# Designing a minibinder against a PadR family regulator

The surface covered by the binder centers on a helix bearing proline, glycine, tyrosine and methionine, bordered by glutamates and a positively charged loop. It belongs to a PadR family transcriptional regulator from Streptosporangium.

Target sequence: MGRRTQELGRFTDVALLVLISLAEGQKHGYRMIQDIEEFSGTSLEPGTLYGALMRLEERGWIEPVTSAERRKPYRITSAGKDMLTGQLATLRRIEQEGARRTGVAWGLG

Starting binder, 83 residues: QSALLRALLDIIKRSDDPLDAMRSLADIAKELAKSATSGEERDEAITAWAILRYYYDAPYDDADDDDDDDDDAYQRLRRRLLQ

Folding the sequences together gives this model.
Amino acid sequence: MGRRTQELGRFTDVALLVLISLAEGQKHGYRMIQDIEEFSGTSLEPGTLYGALMRLEERGWIEPVTSAERRKPYRITSAGKDMLTGQLATLRRIEQEGARRTGVAWGLG
Amino acid sequence: QSALLRALLDIIKRSDDPLDAMRSLADIAKELAKSATSGEERDEAITAWAILRYYYDAPYDDADDDDDDDDDAYQRLRRRLLQ
């Protein structure tokens, strides 16, 4: 009995959503919250976002941008881009198999 | 909300330079998260870091006066956490 009854975008997708946002370009955490809400409809609390930032940075998938500015933007690294691409490919395969097993046809309605 | 965040707010409130205090305490919280020996300790440190860093980094009223930016970051943090 896992937590798979929740929408995938609530917990697991925070890291994914951050990587997608930073794949478009470097930005500060506040801009990430706005961007993620726009493209995914997911509203993130600052603690949730910045917690994901710390974990992603520890893995080497994002890094802070060196700046004289007070604000510290982040950017996705090459390793982060590789991981994002792999995750998206995996999610696509899972979605396709789920659709096949349930008879749901995306885009045919 | 948490006892740690309340303690950090008290420290920042007492500082002669609240913005620098926010930065310094965020750095300390990040180091505490790295050195944490339990999941609970680590989560608490990450939460403190996240909130301090978010408000320190937030663009507040970029169209506003330059000279009050430092005080504005602390006041926004205070308002968010006390509302």
């Amino acid at each position: 009995m896992g937590r798979r009854t929740q929408e995938l975008g609530r917990f697991t997708d925070v890291a994914l959503l951050v990587l997608i946002s930073l794949a478009e370009g470097q930005k500060h955490g506040y801009r990430m919250i706005q961007d993620i809400e726009e493209f995914s409809g997911t509203s993130l609390e600052p603690g949730t976002l910045y917690g994901a930032l710390m974990r992603l940075e520890e893995r080497g998938w994002i890094e802070p941008v060196t700046s004289a500015e007070r604000r510290k933007p982040y950017r996705i690294t090459s390793a982060g881009k590789d991981m994002l691409t792999g995750q998206l490919a995996t999610l696509r395969r899972i979605e396709q198999e789920g659709a096949r097993r349930t008879g749901v046809a995306w885009g045919l309605g | 909300q948490s006892a740690l965040l309340r303690a950090l707010l008290d420290i920042i409130k007492r500082s002669d330079d609240p913005l620098d205090a926010m930065r310094s305490l965020a750095d300390i919280a990040k180091e505490l998260a790295k050195s944490a020996t339990s999941g609970e300790e680590r989560d608490e440190a990450i939460t403190a870091w996240a909130i301090l860093r978010y408000y320190y980094d937030a663009p507040y009223d970029d169209a506003d006066d330059d000279d009050d930016d430092d005080d504005d970051a602390y006041q926004r943090l205070r308002r968010r956490l006390l509302q």

All structures and binding outcomes here are in silico predictions, not measurements. Each step makes one or two replacements in the running best binder, initially the starting design.

## Step 1: A to L at position 50

Leucine at position 50, in binder helix 3, is predicted to impair binding. It adds hydrophobic bulk, but neither design docks reliably, so contacts cannot explain the result.

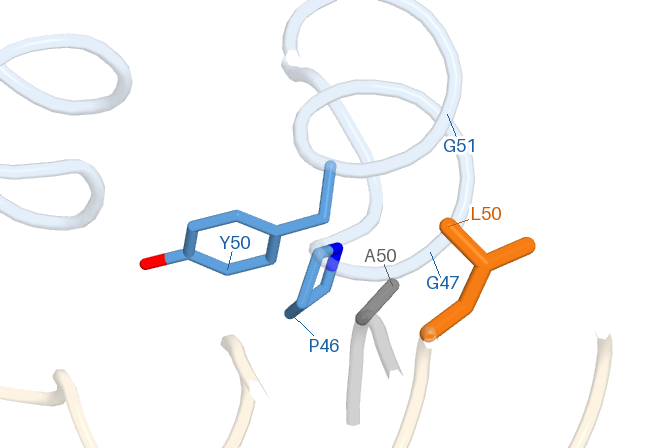
A to L at position 50 (old side chain gray, new orange), with target P46, G47, Y50 and G51 in blue. Each close-up shows one of several predicted models, with close polar atoms joined by dashes; the text counts only contacts that most of the models share.

## Step 2: I to K at position 46

Lysine at position 46 leaves predicted binding about the same. Trading a hydrophobic side chain for a positive charge on helix 3 yields no dependable placement, and isoleucine stays.

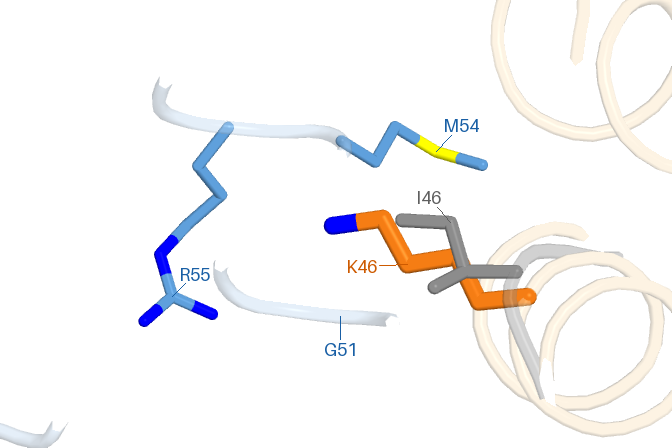
I to K at position 46, with target G51, M54 and R55.

## Step 3: A to T at position 58

The calculation is largely indifferent to threonine at position 58. The binder loop gains a hydroxyl and a branch, but docking remains uncertain and alanine is retained.

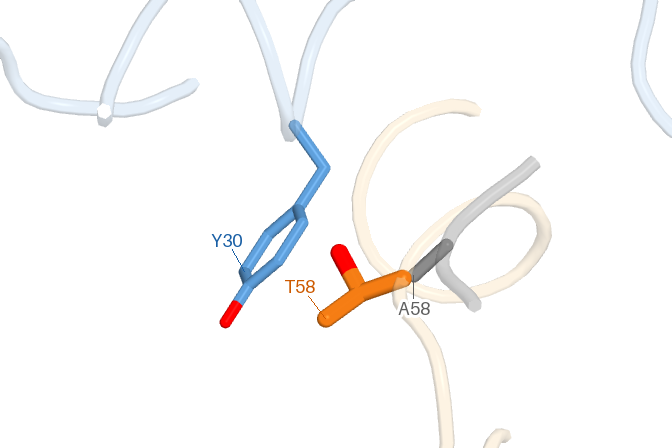
A to T at position 58, with target Y30.

## Step 4: Y to E at position 60

Glutamate at position 60 performs about as well as tyrosine in silico. Extra negative charge in this loop does not settle the binder's placement and is not carried forward.

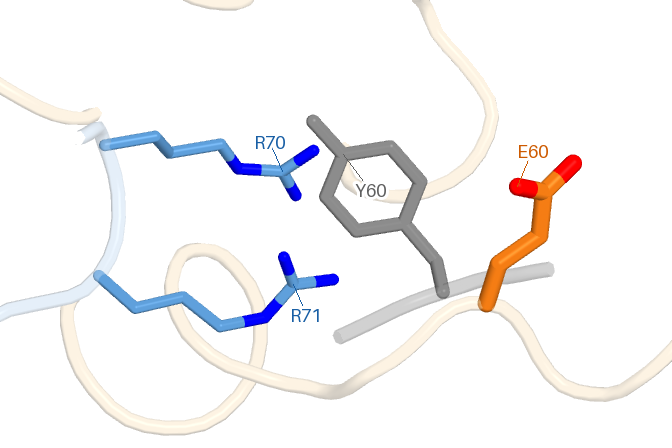
Y to E at position 60, with target R70 and R71.

## Step 5: W to I at position 49

Isoleucine at position 49 is disfavored by the calculation. Helix 3 gives up a broad aromatic surface, though there are no trustworthy contacts to compare.

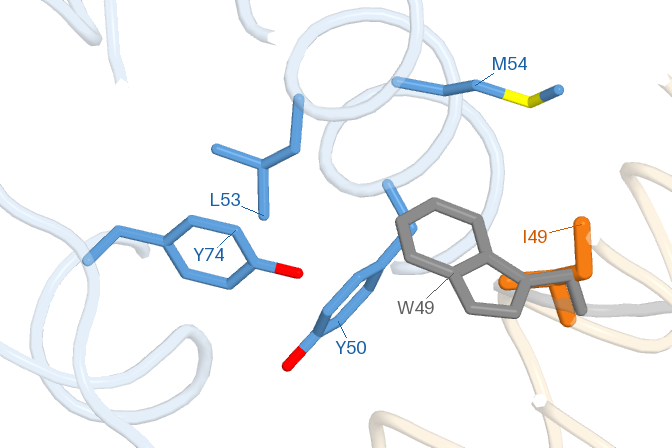
W to I at position 49, with target Y50, L53, M54 and Y74.

## Step 6: D to G at position 57

With glycine at position 57, the design is predicted to bind more weakly. Glycine may loosen the end of helix 3, an inference made without a reliable complex.

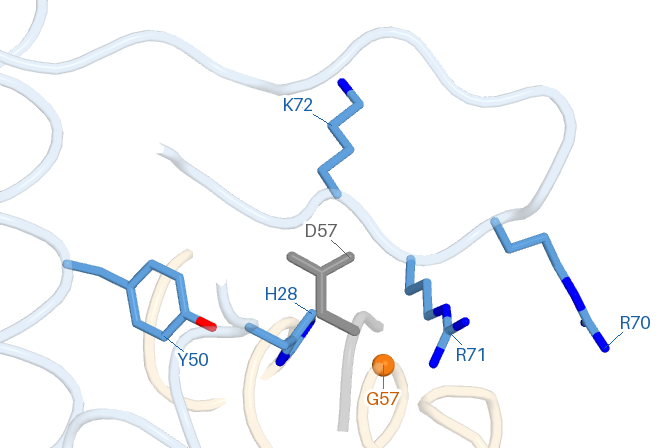
D to G at position 57, with target R70, R71 and K72.

## Step 7: A to E at position 50

Glutamate at position 50 underperforms in silico. Docking is still unresolved, but losses with both leucine and glutamate suggest limited room here. The starting design remains the running best.

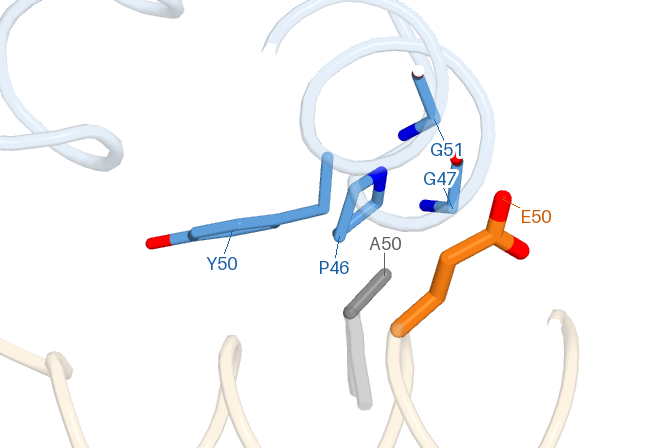
A to E at position 50, with target P46, G47, Y50 and G51.

## Step 8: Y to H at position 54

Histidine at position 54 is predicted to improve binding greatly. The binder now takes a well-defined position, with H54 on helix 3 resting against target Y30 and P46. The smaller ring plausibly fits beside these two cyclic side chains more easily than tyrosine does. This design becomes the running best.

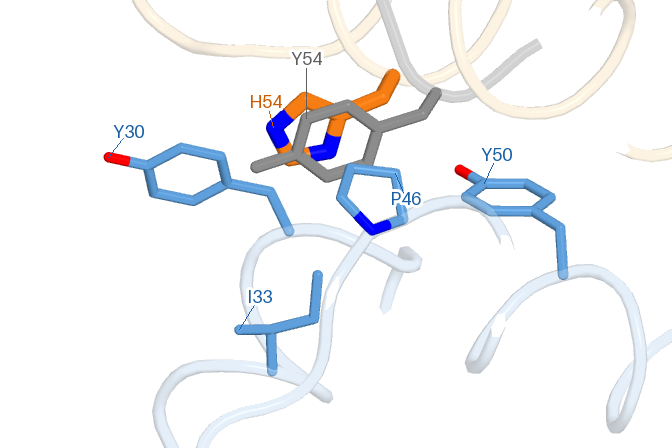
Y to H at position 54, with target Y30, I33, P46 and Y50.

## Step 9: D to E at position 57, A to G at position 73

Glutamate at 57 with glycine at 73 is strongly disfavored by the calculation. Beforehand, binder D57 lies against target R71 and shares a backbone hydrogen bond with it, while A73 on helix 4 grazes target R70. Afterward, docking is unreliable. The longer acid may fit poorly, or glycine may destabilize its helix.

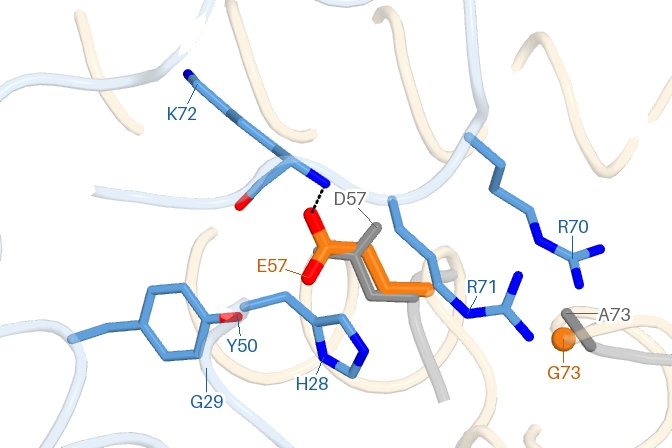
D to E at position 57 and A to G at position 73, with target R70, R71 and K72.

## Step 10: I to Q at position 46, A to H at position 50

Glutamine at 46 with histidine at 50 is predicted to impair binding severely. In the running best, I46 covers target G51 and M54, and A50 nestles against target P46 and Y50. The variant has no dependable placement. Polarity on a nonpolar patch, crowding at position 50, or both could be responsible.

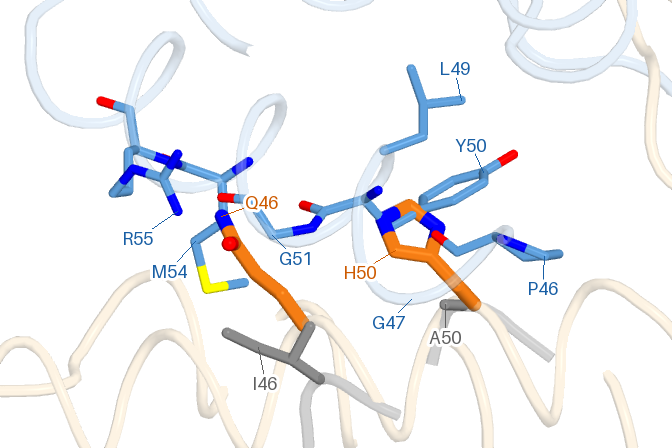
I to Q at position 46 and A to H at position 50, overlaid on the earlier pose, with target P46, Y50, G51 and M54.

## Step 11: Y to F at position 55

Phenylalanine at position 55 underperforms badly in silico. Binder Y55 only brushes target R70, yet removing its hydroxyl leaves docking uncertain. So faint a contact does not explain the loss.

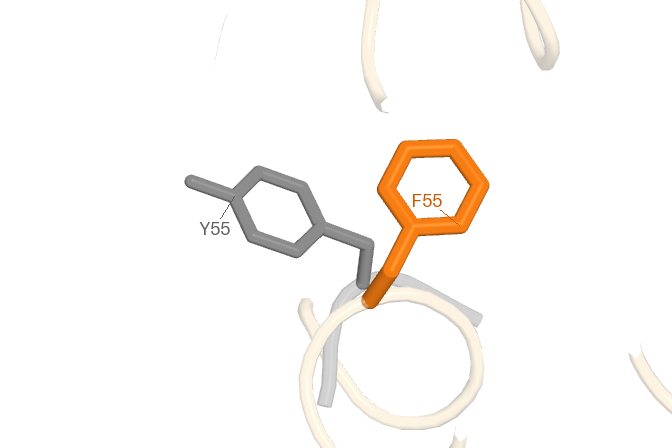
Y to F at position 55, with no target residue close enough to draw.

## Step 12: L to E at position 32

With glutamate at position 32, the design is predicted to bind far more weakly. Neither residue consistently touches the target, so the charge may act by disturbing helix 2. Binder A33 and R42 lose their packing against target M54. Meanwhile, binder L19 and Y60 meet target R70, and A58 gains a backbone hydrogen bond to target R71, apparently without compensating.

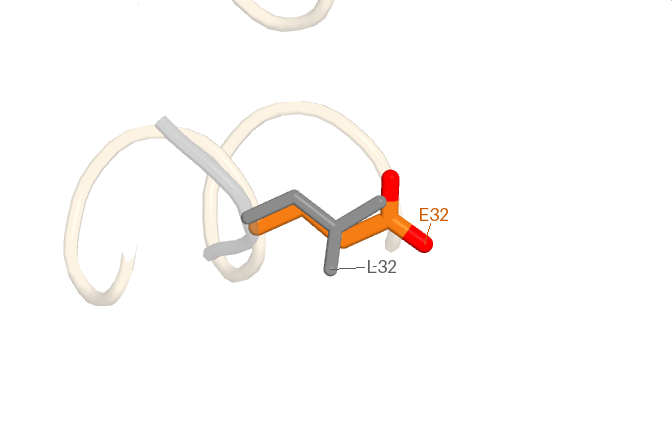
L to E at position 32, with no target residue nearby.

## Step 13: D to E at position 20

The calculation strongly disfavors glutamate at position 20. Neither acid on helix 2 maintains a target contact, and binder R80 even gains a salt bridge to target E45. The contacts leave this loss unexplained.

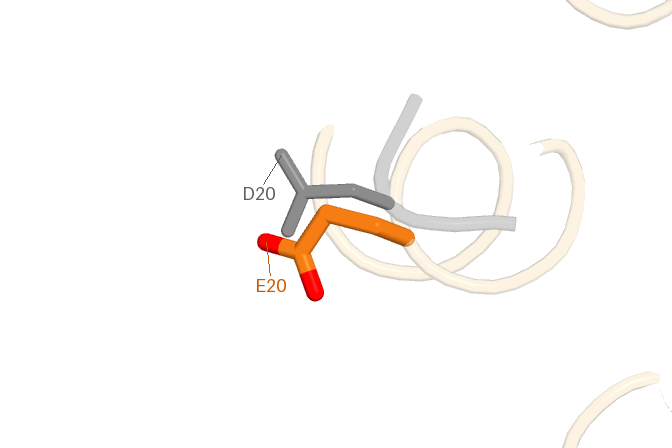
D to E at position 20, with no target residue in view.

## Step 14: Y to E at position 56

Glutamate at position 56 is predicted to impair binding sharply. Binder Y56 lies along target R70 and shares a backbone hydrogen bond with it, whereas the variant docks unreliably. An aromatic face may serve this arginine better than an opposite charge does.

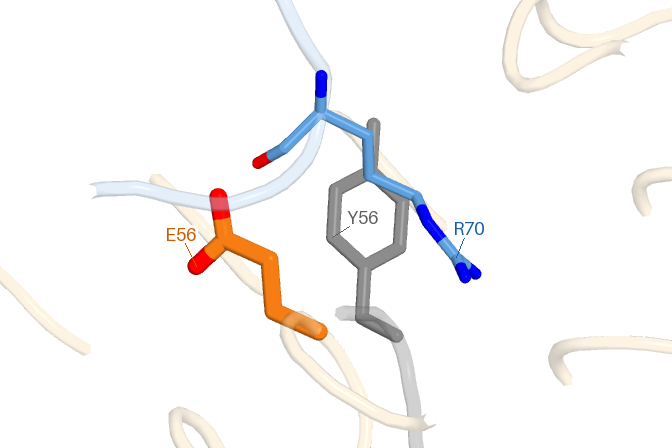
Y to E at position 56, with target R70.

## Step 15: K to R at position 34, I to L at position 51

Arginine at 34 with leucine at 51 outperforms the running best in silico, and both are kept. On helix 2, K34 grazes target M54, while R34 also reaches lightly to target E57, a complementary charge. On helix 3, L51 sits against target P46, as isoleucine does.

Elsewhere, binder L19 meets target R70, A58 gains a backbone hydrogen bond to target R71, and R80 forms a salt bridge with target E45. These contacts also arise in disfavored variants, so none guarantees a gain, and neither replacement can be credited alone.

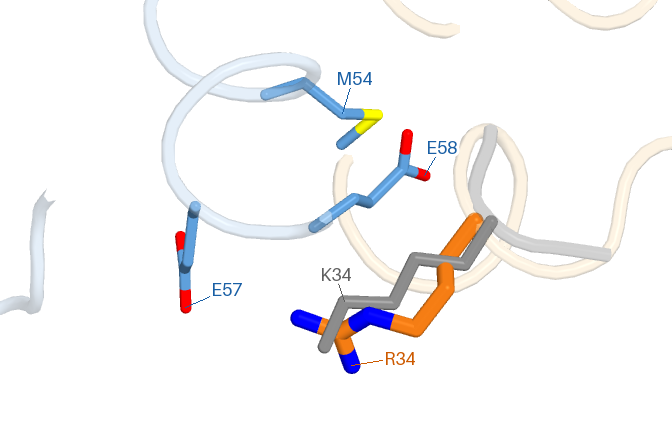
K to R at position 34, with target M54, E57 and E58.

## Step 16: L to F at position 19, D to S at position 57

With phenylalanine at 19 and serine at 57, the design is predicted to bind much more weakly. Binder L19 and D57 engage target R70 and R71 respectively, but the variant has no clear placement. Losing an acid beside this basic loop may matter, as may the bulkier ring.

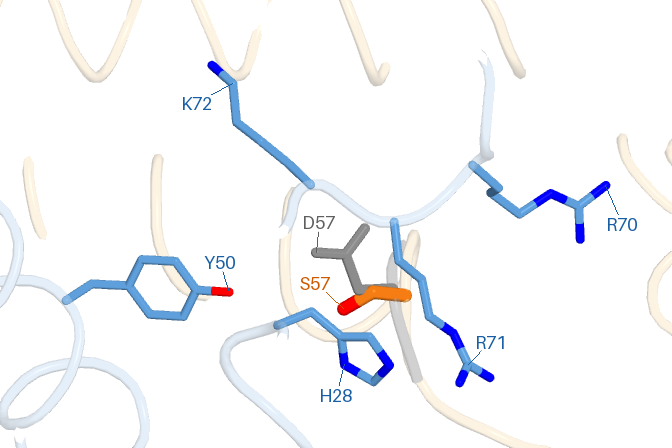
D to S at position 57, with target R70, R71 and K72.

## Step 17: A to G at position 50, Y to H at position 55

Glycine at 50 with histidine at 55 is heavily disfavored by the calculation. Without alanine's methyl group, position 50 only skims target P46 and Y50. Position 55 loses its faint touch on target R70, and binder R42 no longer rests against target M54. Looser packing is a plausible cause, though either replacement could contribute.

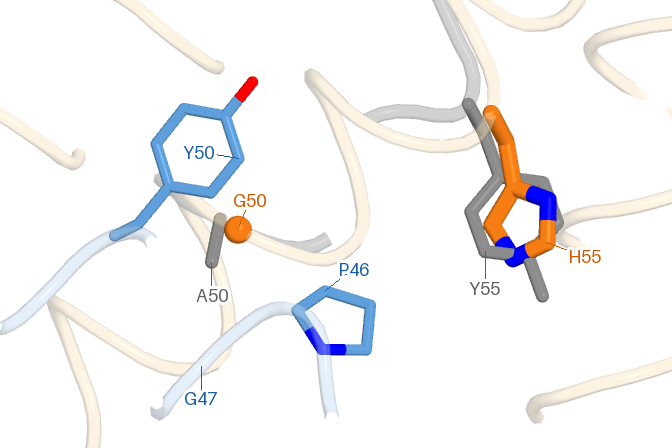
A to G at position 50 and Y to H at position 55, with target P46, G47 and Y50.

## Step 18: R to S at position 23

Serine at position 23 is favored by the calculation and joins the running best. R23 on binder helix 2 has no persistent target contact, whereas S23 lightly touches target K72. Removing a positive charge near that lysine may ease repulsion. Binder L19 loses its contact with target R70, which therefore seems dispensable.

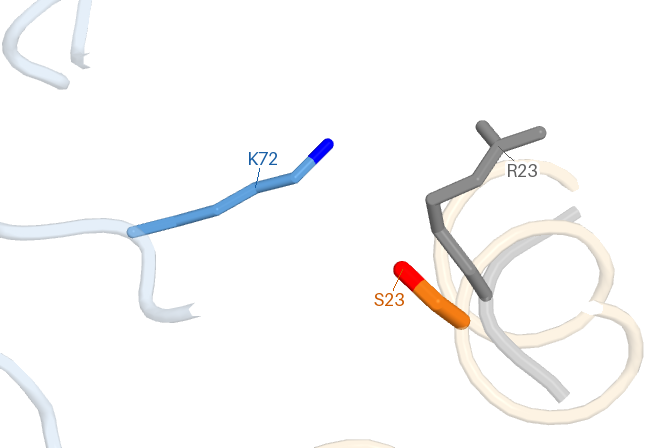
R to S at position 23, with target K72.

## Step 19: S to T at position 38, L to N at position 52

Threonine at 38 with asparagine at 52 greatly underperforms in silico. Neither the binder's loop residue S38 nor L52 on helix 3 holds a target contact, yet docking becomes uncertain. The effect may be indirect, perhaps because asparagine supports a helix less well than leucine.

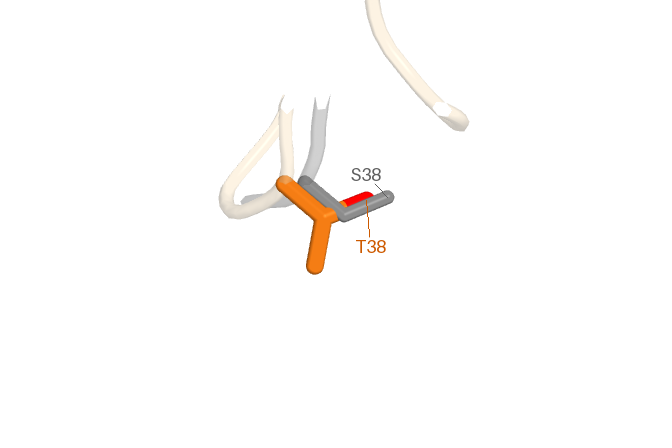
S to T at position 38, overlaid on the earlier pose, with no target residue nearby.

## The final design

The overall best comes from step 18 and is predicted to bind far more tightly than the start. It carries R to S at position 23, K to R at position 34, I to L at position 51 and Y to H at position 54.

Final sequence: QSALLRALLDIIKRSDDPLDAMSSLADIAKELARSATSGEERDEAITAWALLRHYYDAPYDDADDDDDDDDDAYQRLRRRLLQ

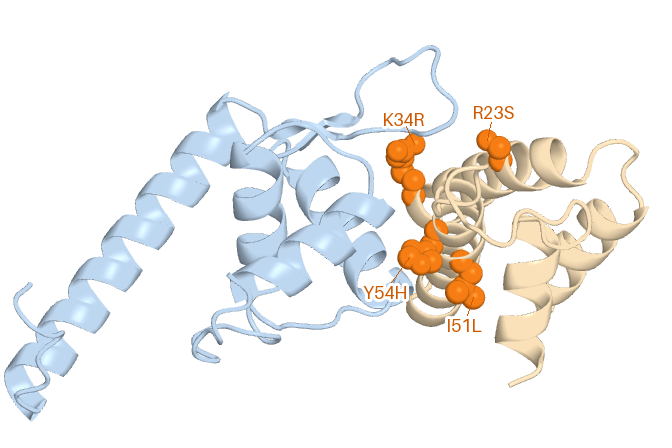
The final complex, with the target pale blue, the binder pale orange and the replaced side chains as orange spheres.

## What this target wants

The predictions favor a binder whose helix 3 fits closely over the target's nonpolar patch. Hydrophobic I46 covers target G51 and M54, aromatic W49 meets target Y50 and M54, and small A50 fits against target P46 and Y50. At binder position 54, beside target Y30 and P46, compact histidine is strongly preferred to tyrosine. Binder A33 adds packing against target M54, as do A58 and P59 against target Y30.

Around this patch, the modelled interface is more polar. Binder Y56 and D57 engage target R70 and R71 through packing and backbone hydrogen bonds. Salt bridges join binder D27 to target K72, binder K30 and R34 to target E57, binder R42 to target E58, and binder R80 to target E45. Near target K72, serine is preferred to arginine at binder position 23.

The calculations argue against enlarging binder A50, trading W49 for isoleucine or placing glutamate at 56. Every variant lacking A50 or D57 is disfavored, although several carry a second replacement. Binder D20, L32 and Y55 also deserve caution: they make little or no target contact, yet the replacements tried there bring large predicted losses.